# Designing a minibinder against a Lentzea HicB antitoxin

A surface that mixes acidic, basic and nonpolar groups is a demanding chemical problem for a binder, which must cover it while replacing the hydrogen bonds that water supplies. Here that surface belongs to a type II toxin-antitoxin system HicB family antitoxin from Lentzea, possibly one domain of it, and the binder has 70 residues. All structures and binding outcomes come from a computational model, and none is measured.

Target: MSAAVHFESYSEGRANLKTLLDAAEQGRVATLRRDRHTAVVVDSDRMRHFLSSVVPSHASVVPENGGWSVFIPGLPVSADGNSFDEAITEMIDALREYAEDWQARLRDAPNHRENWGIVALIVLSTDEQLQAWLVG

Starting binder: RIGHVIERPDDPDIDLILARYNPSTGRLRALVFFVDGRIEEVRIPLPEAAARDRDAVLAAIKRELERLRQ

Modelled complex:
Amino acid sequence: MSAAVHFESYSEGRANLKTLLDAAEQGRVATLRRDRHTAVVVDSDRMRHFLSSVVPSHASVVPENGGWSVFIPGLPVSADGNSFDEAITEMIDALREYAEDWQARLRDAPNHRENWGIVALIVLSTDEQLQAWLVG
Amino acid sequence: RIGHVIERPDDPDIDLILARYNPSTGRLRALVFFVDGRIEEVRIPLPEAAARDRDAVLAAIKRELERLRQ
Repeated sequence: MSAAVHFESYSEGRANLKTLLDAAEQGRVATLRRDRHTAVVVDSDRMRHFLSSVVPSHASVVPENGGWSVFIPGLPVSADGNSFDEAITEMIDALREYAEDWQARLRDAPNHRENWGIVALIVLSTDEQLQAWLVG
Repeated sequence: RIGHVIERPDDPDIDLILARYNPSTGRLRALVFFVDGRIEEVRIPLPEAAARDRDAVLAAIKRELERLRQ
């Protein structure tokens, strides 16, 4: 595995974007400094795998009123359905709505800014991956 | 699915409401975003005709929030 890749300025990063992207794809640490901030370029599948291992859902899927309810303790997202599969599908849709709303309106809200990890996981996951995350 | 986005409803404590109705279960689910940063989730049985009416949805959410405060 080759050493980490880093560019110290916006101009260097732009000139070497392919090198940054290739490094990330290979699983190398790839960073770019712009002014006072350093960004990390990470392969999305690697990031998703990491997030899924450190941000468990703790979702509860329970029978209720002849159907199913799904909720995640500590997150204001829940769903229901007449079947298990419908409830999971509705929960996935609710999670995607939350992630969109978080990015648009909640990033700096006092009781929601800590949810970046869950939001990133939702955005980076397919529906099938979210289903596995919910029931795993 | 029937959804409503209600920005700055006529309530000084509430900033935003995102509501979604599931016709299969007959339930409205709403996320209520308060100006102080709190978020509350409410689930309300509601007829589909009422779920299509933004004012009826807002009224139902406000009634449920008041009930939960008691």

The site comprises an acidic helix bearing Glu90, Asp93, Glu97 and Asp101, a loop and strand from Pro76 to Asp80, and a loop bearing Arg105, Leu106, Asn111 and His112. The binder meets it mainly with four strands. Each mutant is made from, and compared with, the best design so far, called the incumbent.

## 1. R29Y/R43L

Within the binder, the R29Y/R43L changes decrease predicted affinity for the target. Binder Arg29, on strand 3, packs against target Ser78 and hydrogen-bonds to its backbone, while binder Arg43, on strand 4, only grazes the target. The mutant cannot be placed reliably, so the effect of either replacement is uncertain.

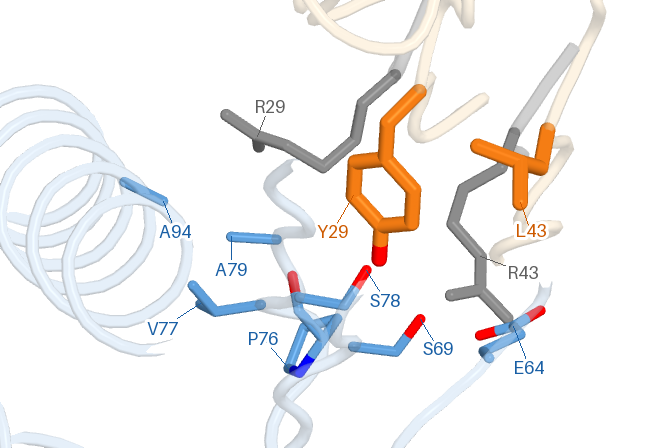
R29Y/R43L near target Glu64, Ser69 and Ser78, with old side chains in gray, new ones in orange and target residues in blue. Here and below, any dashes link polar atoms that lie close in one sampled model; only those that persist from model to model count as bonds in the text.

## 2. F33D/R38E

F33D/R38E is a predicted improvement on the incumbent. On binder strand 3, Phe33 packs against target Leu106, whereas Asp33 hydrogen-bonds to target Asn111 and His112. Binder residue 38 only brushes Asn111 in either form. The new polar pairing may outweigh a salt bridge and a hydrogen bond lost elsewhere, although the two changes are not separated. Both are carried forward.

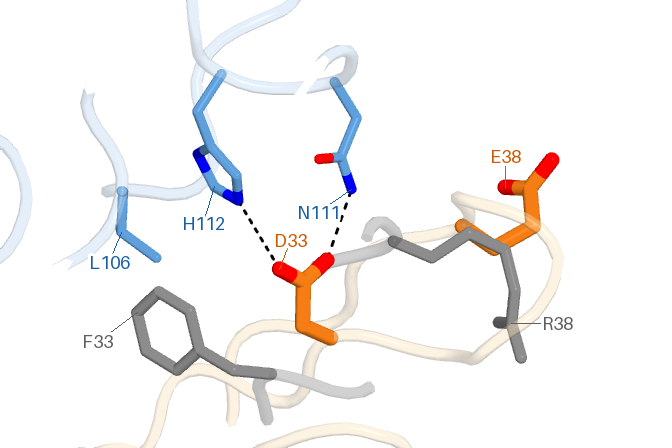
F33D/R38E with target Leu106, Asn111 and His112.

## 3. V5F/R27M

For the V5F/R27M variant, predicted binding stays about the same. Binder Met27 gives up the salt bridge from Arg27 to target Asp80, and Phe5 finds no lasting partner. Binder Glu7 also loses its bridge to target Arg105, but new contacts from binder Arg1 and His4 to the acidic helix may compensate. The incumbent stays.

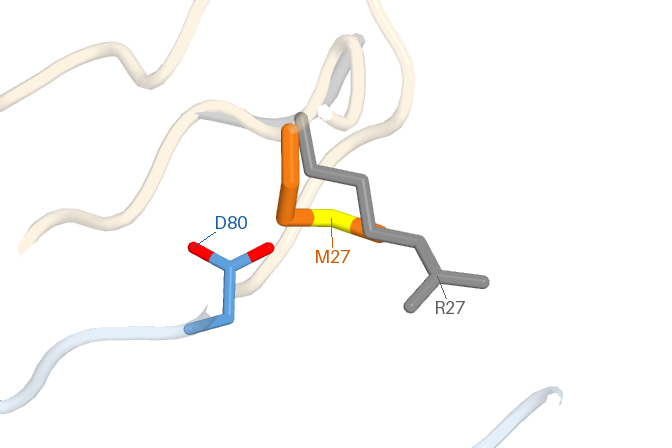
R27M beside target Asp80, with the old binder laid onto the new pose.

## 4. D33Q

Should the binder carry D33Q, its affinity is expected to fall. Binder Asp33 hydrogen-bonds to target Asn111 and His112, and glutamine is both longer and uncharged. Either difference could disturb that pairing, but the modelled pose is too uncertain to show how.

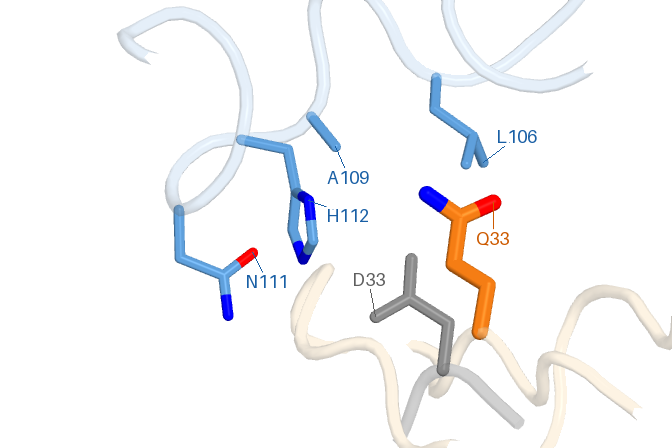
D33Q near target Leu106, Asn111 and His112.

## 5. R29H/E41M

The R29H/E41M changes greatly increase predicted affinity. Binder Arg29 makes only glancing contact with target Ser78 in the incumbent, whereas His29 hydrogen-bonds to Ser78 and Asp80 and packs along both and Ala79. On binder strand 4, Met41 replaces the hydrogen bonds from Glu41 to Ser78 with packing on target Pro76 and Val77.

A compact polar ring plausibly suits the polar target strand, and a flexible nonpolar chain the patch beside it, but their shares of the gain are unknown. Elsewhere, binder Arg20 regains a salt bridge to target Glu90, and binder Asp33 loses its bond to Asn111. This mutant becomes the incumbent.

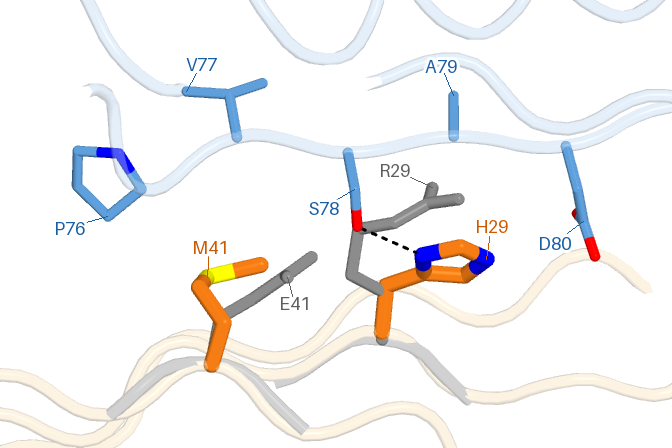
R29H/E41M along target Pro76 to Asp80, with the old binder laid onto the new pose.

## 6. V5Q/D33Q

V5Q/D33Q is a large predicted regression from the incumbent. Binder positions 5 and 33 touch the target only lightly before and after, although binder Ile39 stops packing on target Asn111 and binder Arg43 loses a hydrogen bond to target Ser69. These shifts hardly explain the size of the loss, but its direction matches D33Q alone.

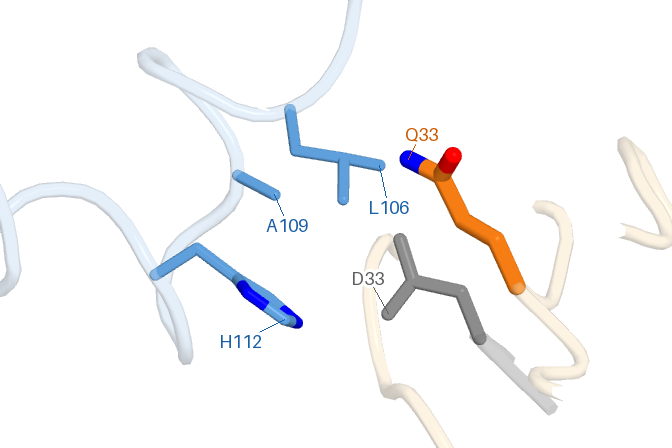
D33Q with target Leu106, Ala109 and His112.

## 7. L16A

For the L16A variant, binding probably deteriorates sharply. Leu16, on binder strand 2, packs against target Arg105, while Ala16 makes no lasting contact. An arginine offers a hydrocarbon stem as well as a charge, and alanine is presumably too short to cover it.

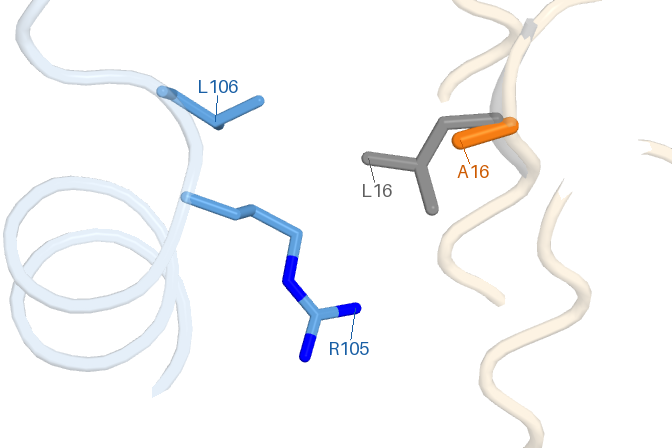
L16A beside target Arg105 and Leu106.

## 8. E7Q/N22Y

With E7Q/N22Y, the binder's affinity is expected to fall. Neutral Gln7 cannot keep the salt bridge from binder Glu7 to target Arg105. Binder Asn22 hydrogen-bonds to the side chain and backbone of target Asp80, whereas Tyr22 packs against Ala79 and Asp80 and bonds to the Ser78 backbone. Neighboring binder residues 24 and 25 also lose contacts, suggesting that the ring disturbs a close fit, though either change could be responsible.

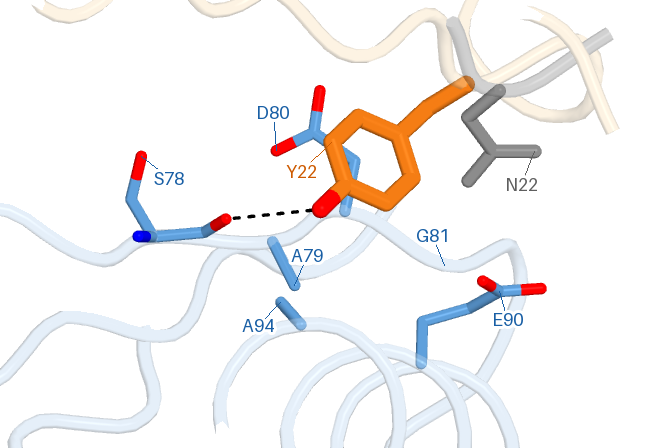
N22Y among target Ser78, Ala79, Asp80 and Glu90.

## 9. E7Q/R20V

The E7Q/R20V changes greatly decrease predicted affinity. Binder Arg20, on strand 2, forms salt bridges to target Glu90 and Glu97 and packs along the helix between them. Short, neutral Val20 only grazes Glu97, and binder Gln7 again lacks the bridge to target Arg105. Losing charge pairing at two places is a likely cause, though neither change is isolated.

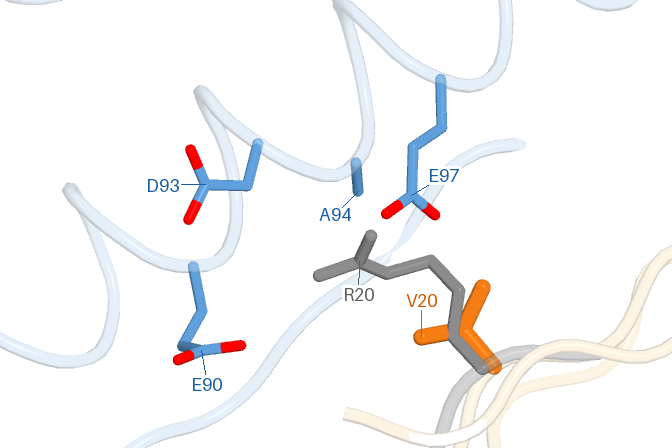
R20V facing target Glu90, Asp93, Ala94 and Glu97.

## 10. L16F/E38Y

L16F/E38Y is predicted to fall far behind the incumbent. Binder Phe16 packs on target Leu106, abandoning the contact that Leu16 makes with Arg105. Binder residue 38 remains marginal to the interface. The ring may fit less well than leucine, but a cost from removing the charge of Glu38 cannot be excluded.

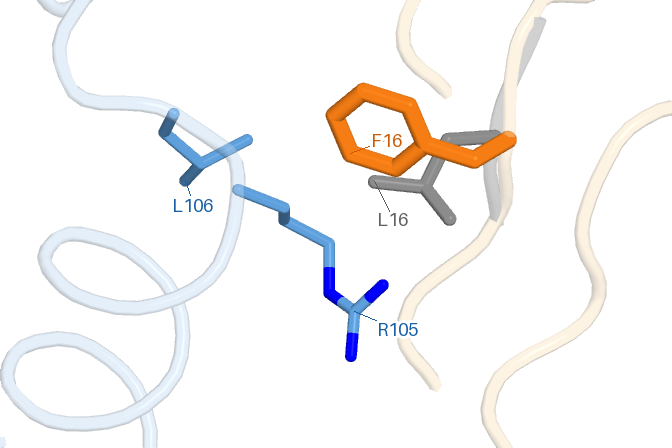
L16F beside target Arg105 and Leu106.

## 11. N22D

For the N22D variant, predicted binding deteriorates severely. Binder Asn22 hydrogen-bonds to target Asp80 and packs against target Glu90. Aspartate has almost the same shape, but lacks the amide donor and would bring a negative charge between two carboxylates. Repulsion is a reasonable inference, although the mutant has no dependable pose to confirm it.

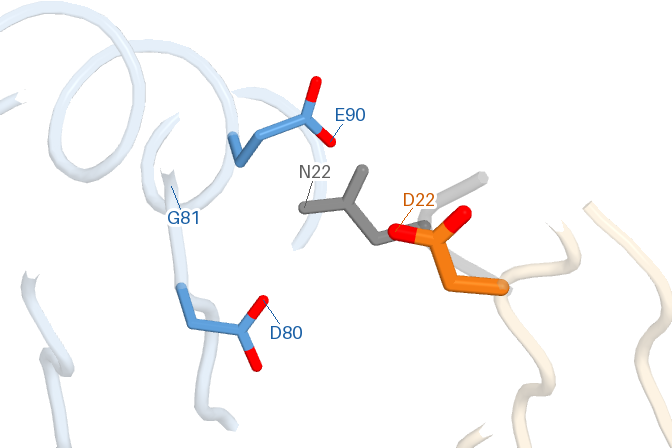
N22D near target Asp80, Gly81 and Glu90.

## 12. I39T

Should the binder carry I39T, its affinity is predicted to rise. Ile39, on binder strand 4, packs against target Pro76, Asn111 and His112. Thr39 keeps the Pro76 contact and hydrogen-bonds to Asn111, while binder Met41 loses its packing on target Val77. With both a methyl and a hydroxyl, threonine appears to suit this boundary between nonpolar and polar groups. The change is carried forward.

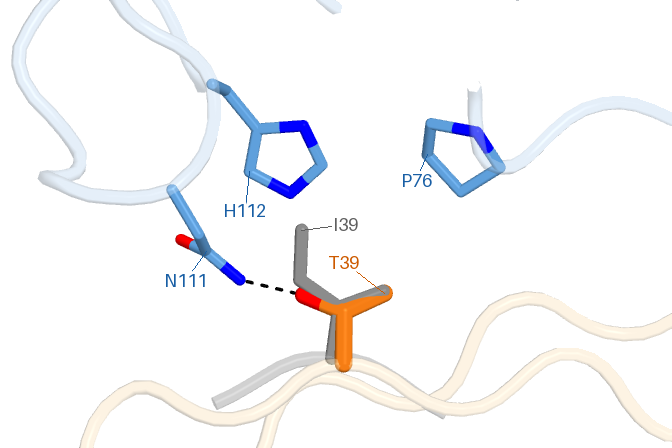
I39T with target Pro76, Asn111 and His112.

## 13. R1G/D33F

The R1G/D33F changes lower predicted affinity by a wide margin. Binder residue 1 has no stable target contact in either form. Restoring binder Phe33 exchanges the hydrogen bond to target His112 for packing on Leu106 and His112, and binder Thr39 loses its hold on target Pro76 and Asn111. Position 33 is the likelier cause, perhaps because aspartate helps seat its neighbors.

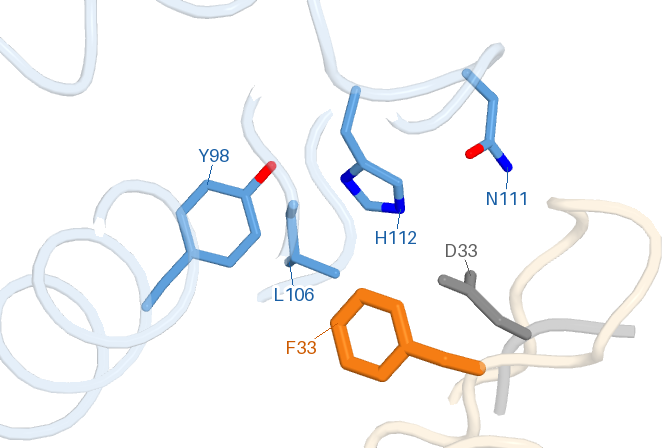
D33F among target Tyr98, Leu106, Asn111 and His112.

## 14. G37L/T39M

G37L/T39M is predicted to be roughly level with the incumbent. Binder Leu37 keeps the backbone hydrogen bond that Gly37 makes to target Asn111 and adds packing on Pro110 and Asn111. Binder Met39 trades the hydrogen bond of Thr39 for packing on target His112, while binder Leu31 loses contact with target Tyr98 and His112. Gains and losses may cancel, and the incumbent is retained.

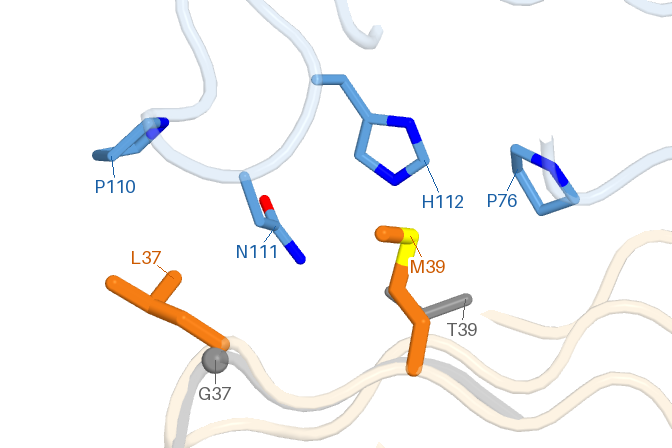
G37L/T39M with target Pro76, Pro110, Asn111 and His112.

## 15. S24L/M41K

For the S24L/M41K variant, binding probably weakens greatly. In a binder loop, Leu24 keeps the backbone bond to target Asn82 but lacks the hydroxyl with which Ser24 bonds to target Glu86. Binder Lys41 still packs on target Pro76 and bonds to the Leu75 backbone, yet binder residues 29, 31 and 39 all lose packing. The missing hydroxyl and a charge beside a nonpolar patch could both contribute.

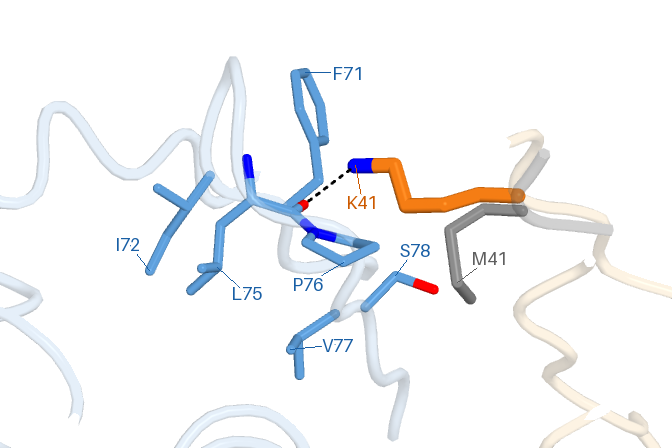
M41K near target Leu75, Pro76, Val77 and Ser78.

## 16. L16Y/S24D

With L16Y/S24D, the binder's affinity is expected to drop. Binder Tyr16 keeps the Arg105 packing of Leu16, adds target Leu106 and hydrogen-bonds to target Asp101. Binder Asp24, however, replaces the hydrogen bond to target Glu86 with a close approach of like charges. That repulsion may outweigh the added contacts, so tyrosine cannot be judged on its own.

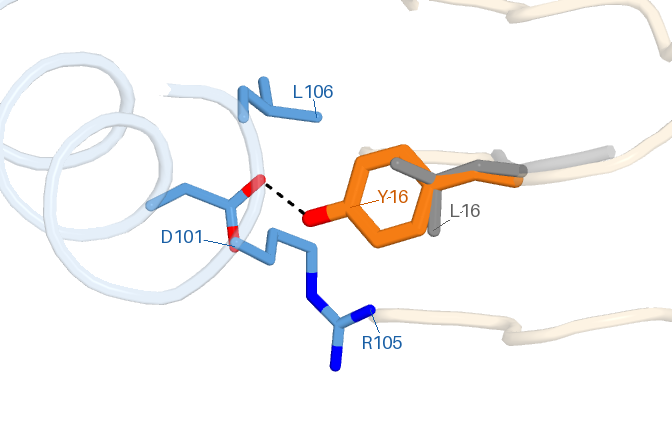
L16Y with target Asp101, Arg105 and Leu106.

## 17. V5I/D33A

The V5I/D33A changes markedly decrease predicted affinity. Binder Ile5 packs on target Arg105, which Val5 only skims, but binder Ala33 loses the hydrogen bond and packing of Asp33 against target His112. Binder Thr39 again loses its contacts with target Pro76 and Asn111. This echoes the Phe33 mutant and suggests that aspartate supports the surrounding interface.

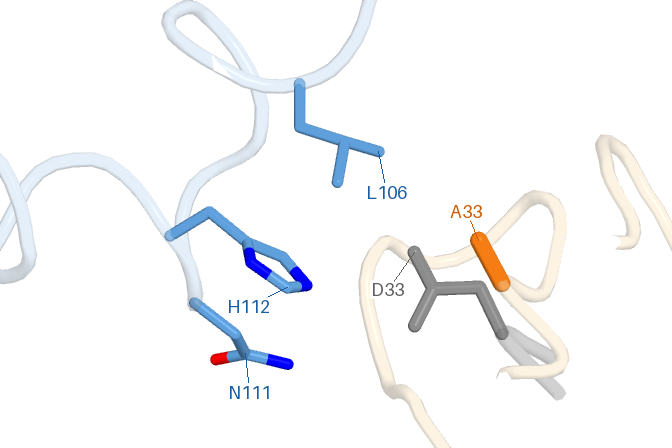
D33A near target Leu106, Asn111 and His112.

## The final design and what the target favors

The best design overall is mutant 12, which carries R29H/F33D/R38E/I39T/E41M. It is predicted to bind far better than the starting design, with a confidently modelled interface.

Final binder: RIGHVIERPDDPDIDLILARYNPSTGRLHALVDFVDGETEMVRIPLPEAAARDRDAVLAAIKRELERLRQ

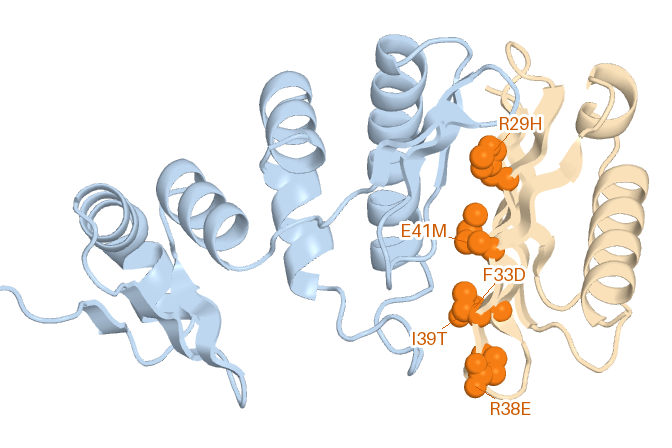
The final complex, with the target in pale blue, the binder in pale orange and side chains that differ from the start as orange spheres.

On the acidic side of the site, the predictions favor positive charge and small hydrogen-bond donors: binder Arg20 bridging target Glu90 and Glu97, binder Asn22 and His29 bonding to target Asp80, and binder Ser24 bonding to target Glu86. Around target Pro76, they favor nonpolar packing from binder Leu31 and Met41, with Thr39 also reaching target Asn111. At the loop holding target Arg105 and His112, they favor binder Leu16 and Glu7 against the arginine and binder Asp33 by the histidine.

Single changes give the clearest support, to Leu16, Asn22, Asp33 and Thr39; the other preferences rest on paired changes or on contacts alone. The predictions argue against aspartate at binder position 22, alanine at 16 and glutamine at 33. Less directly, they discourage phenylalanine or alanine at 33, aspartate or leucine at 24, lysine at 41 and removing the charge of Glu7 or Arg20.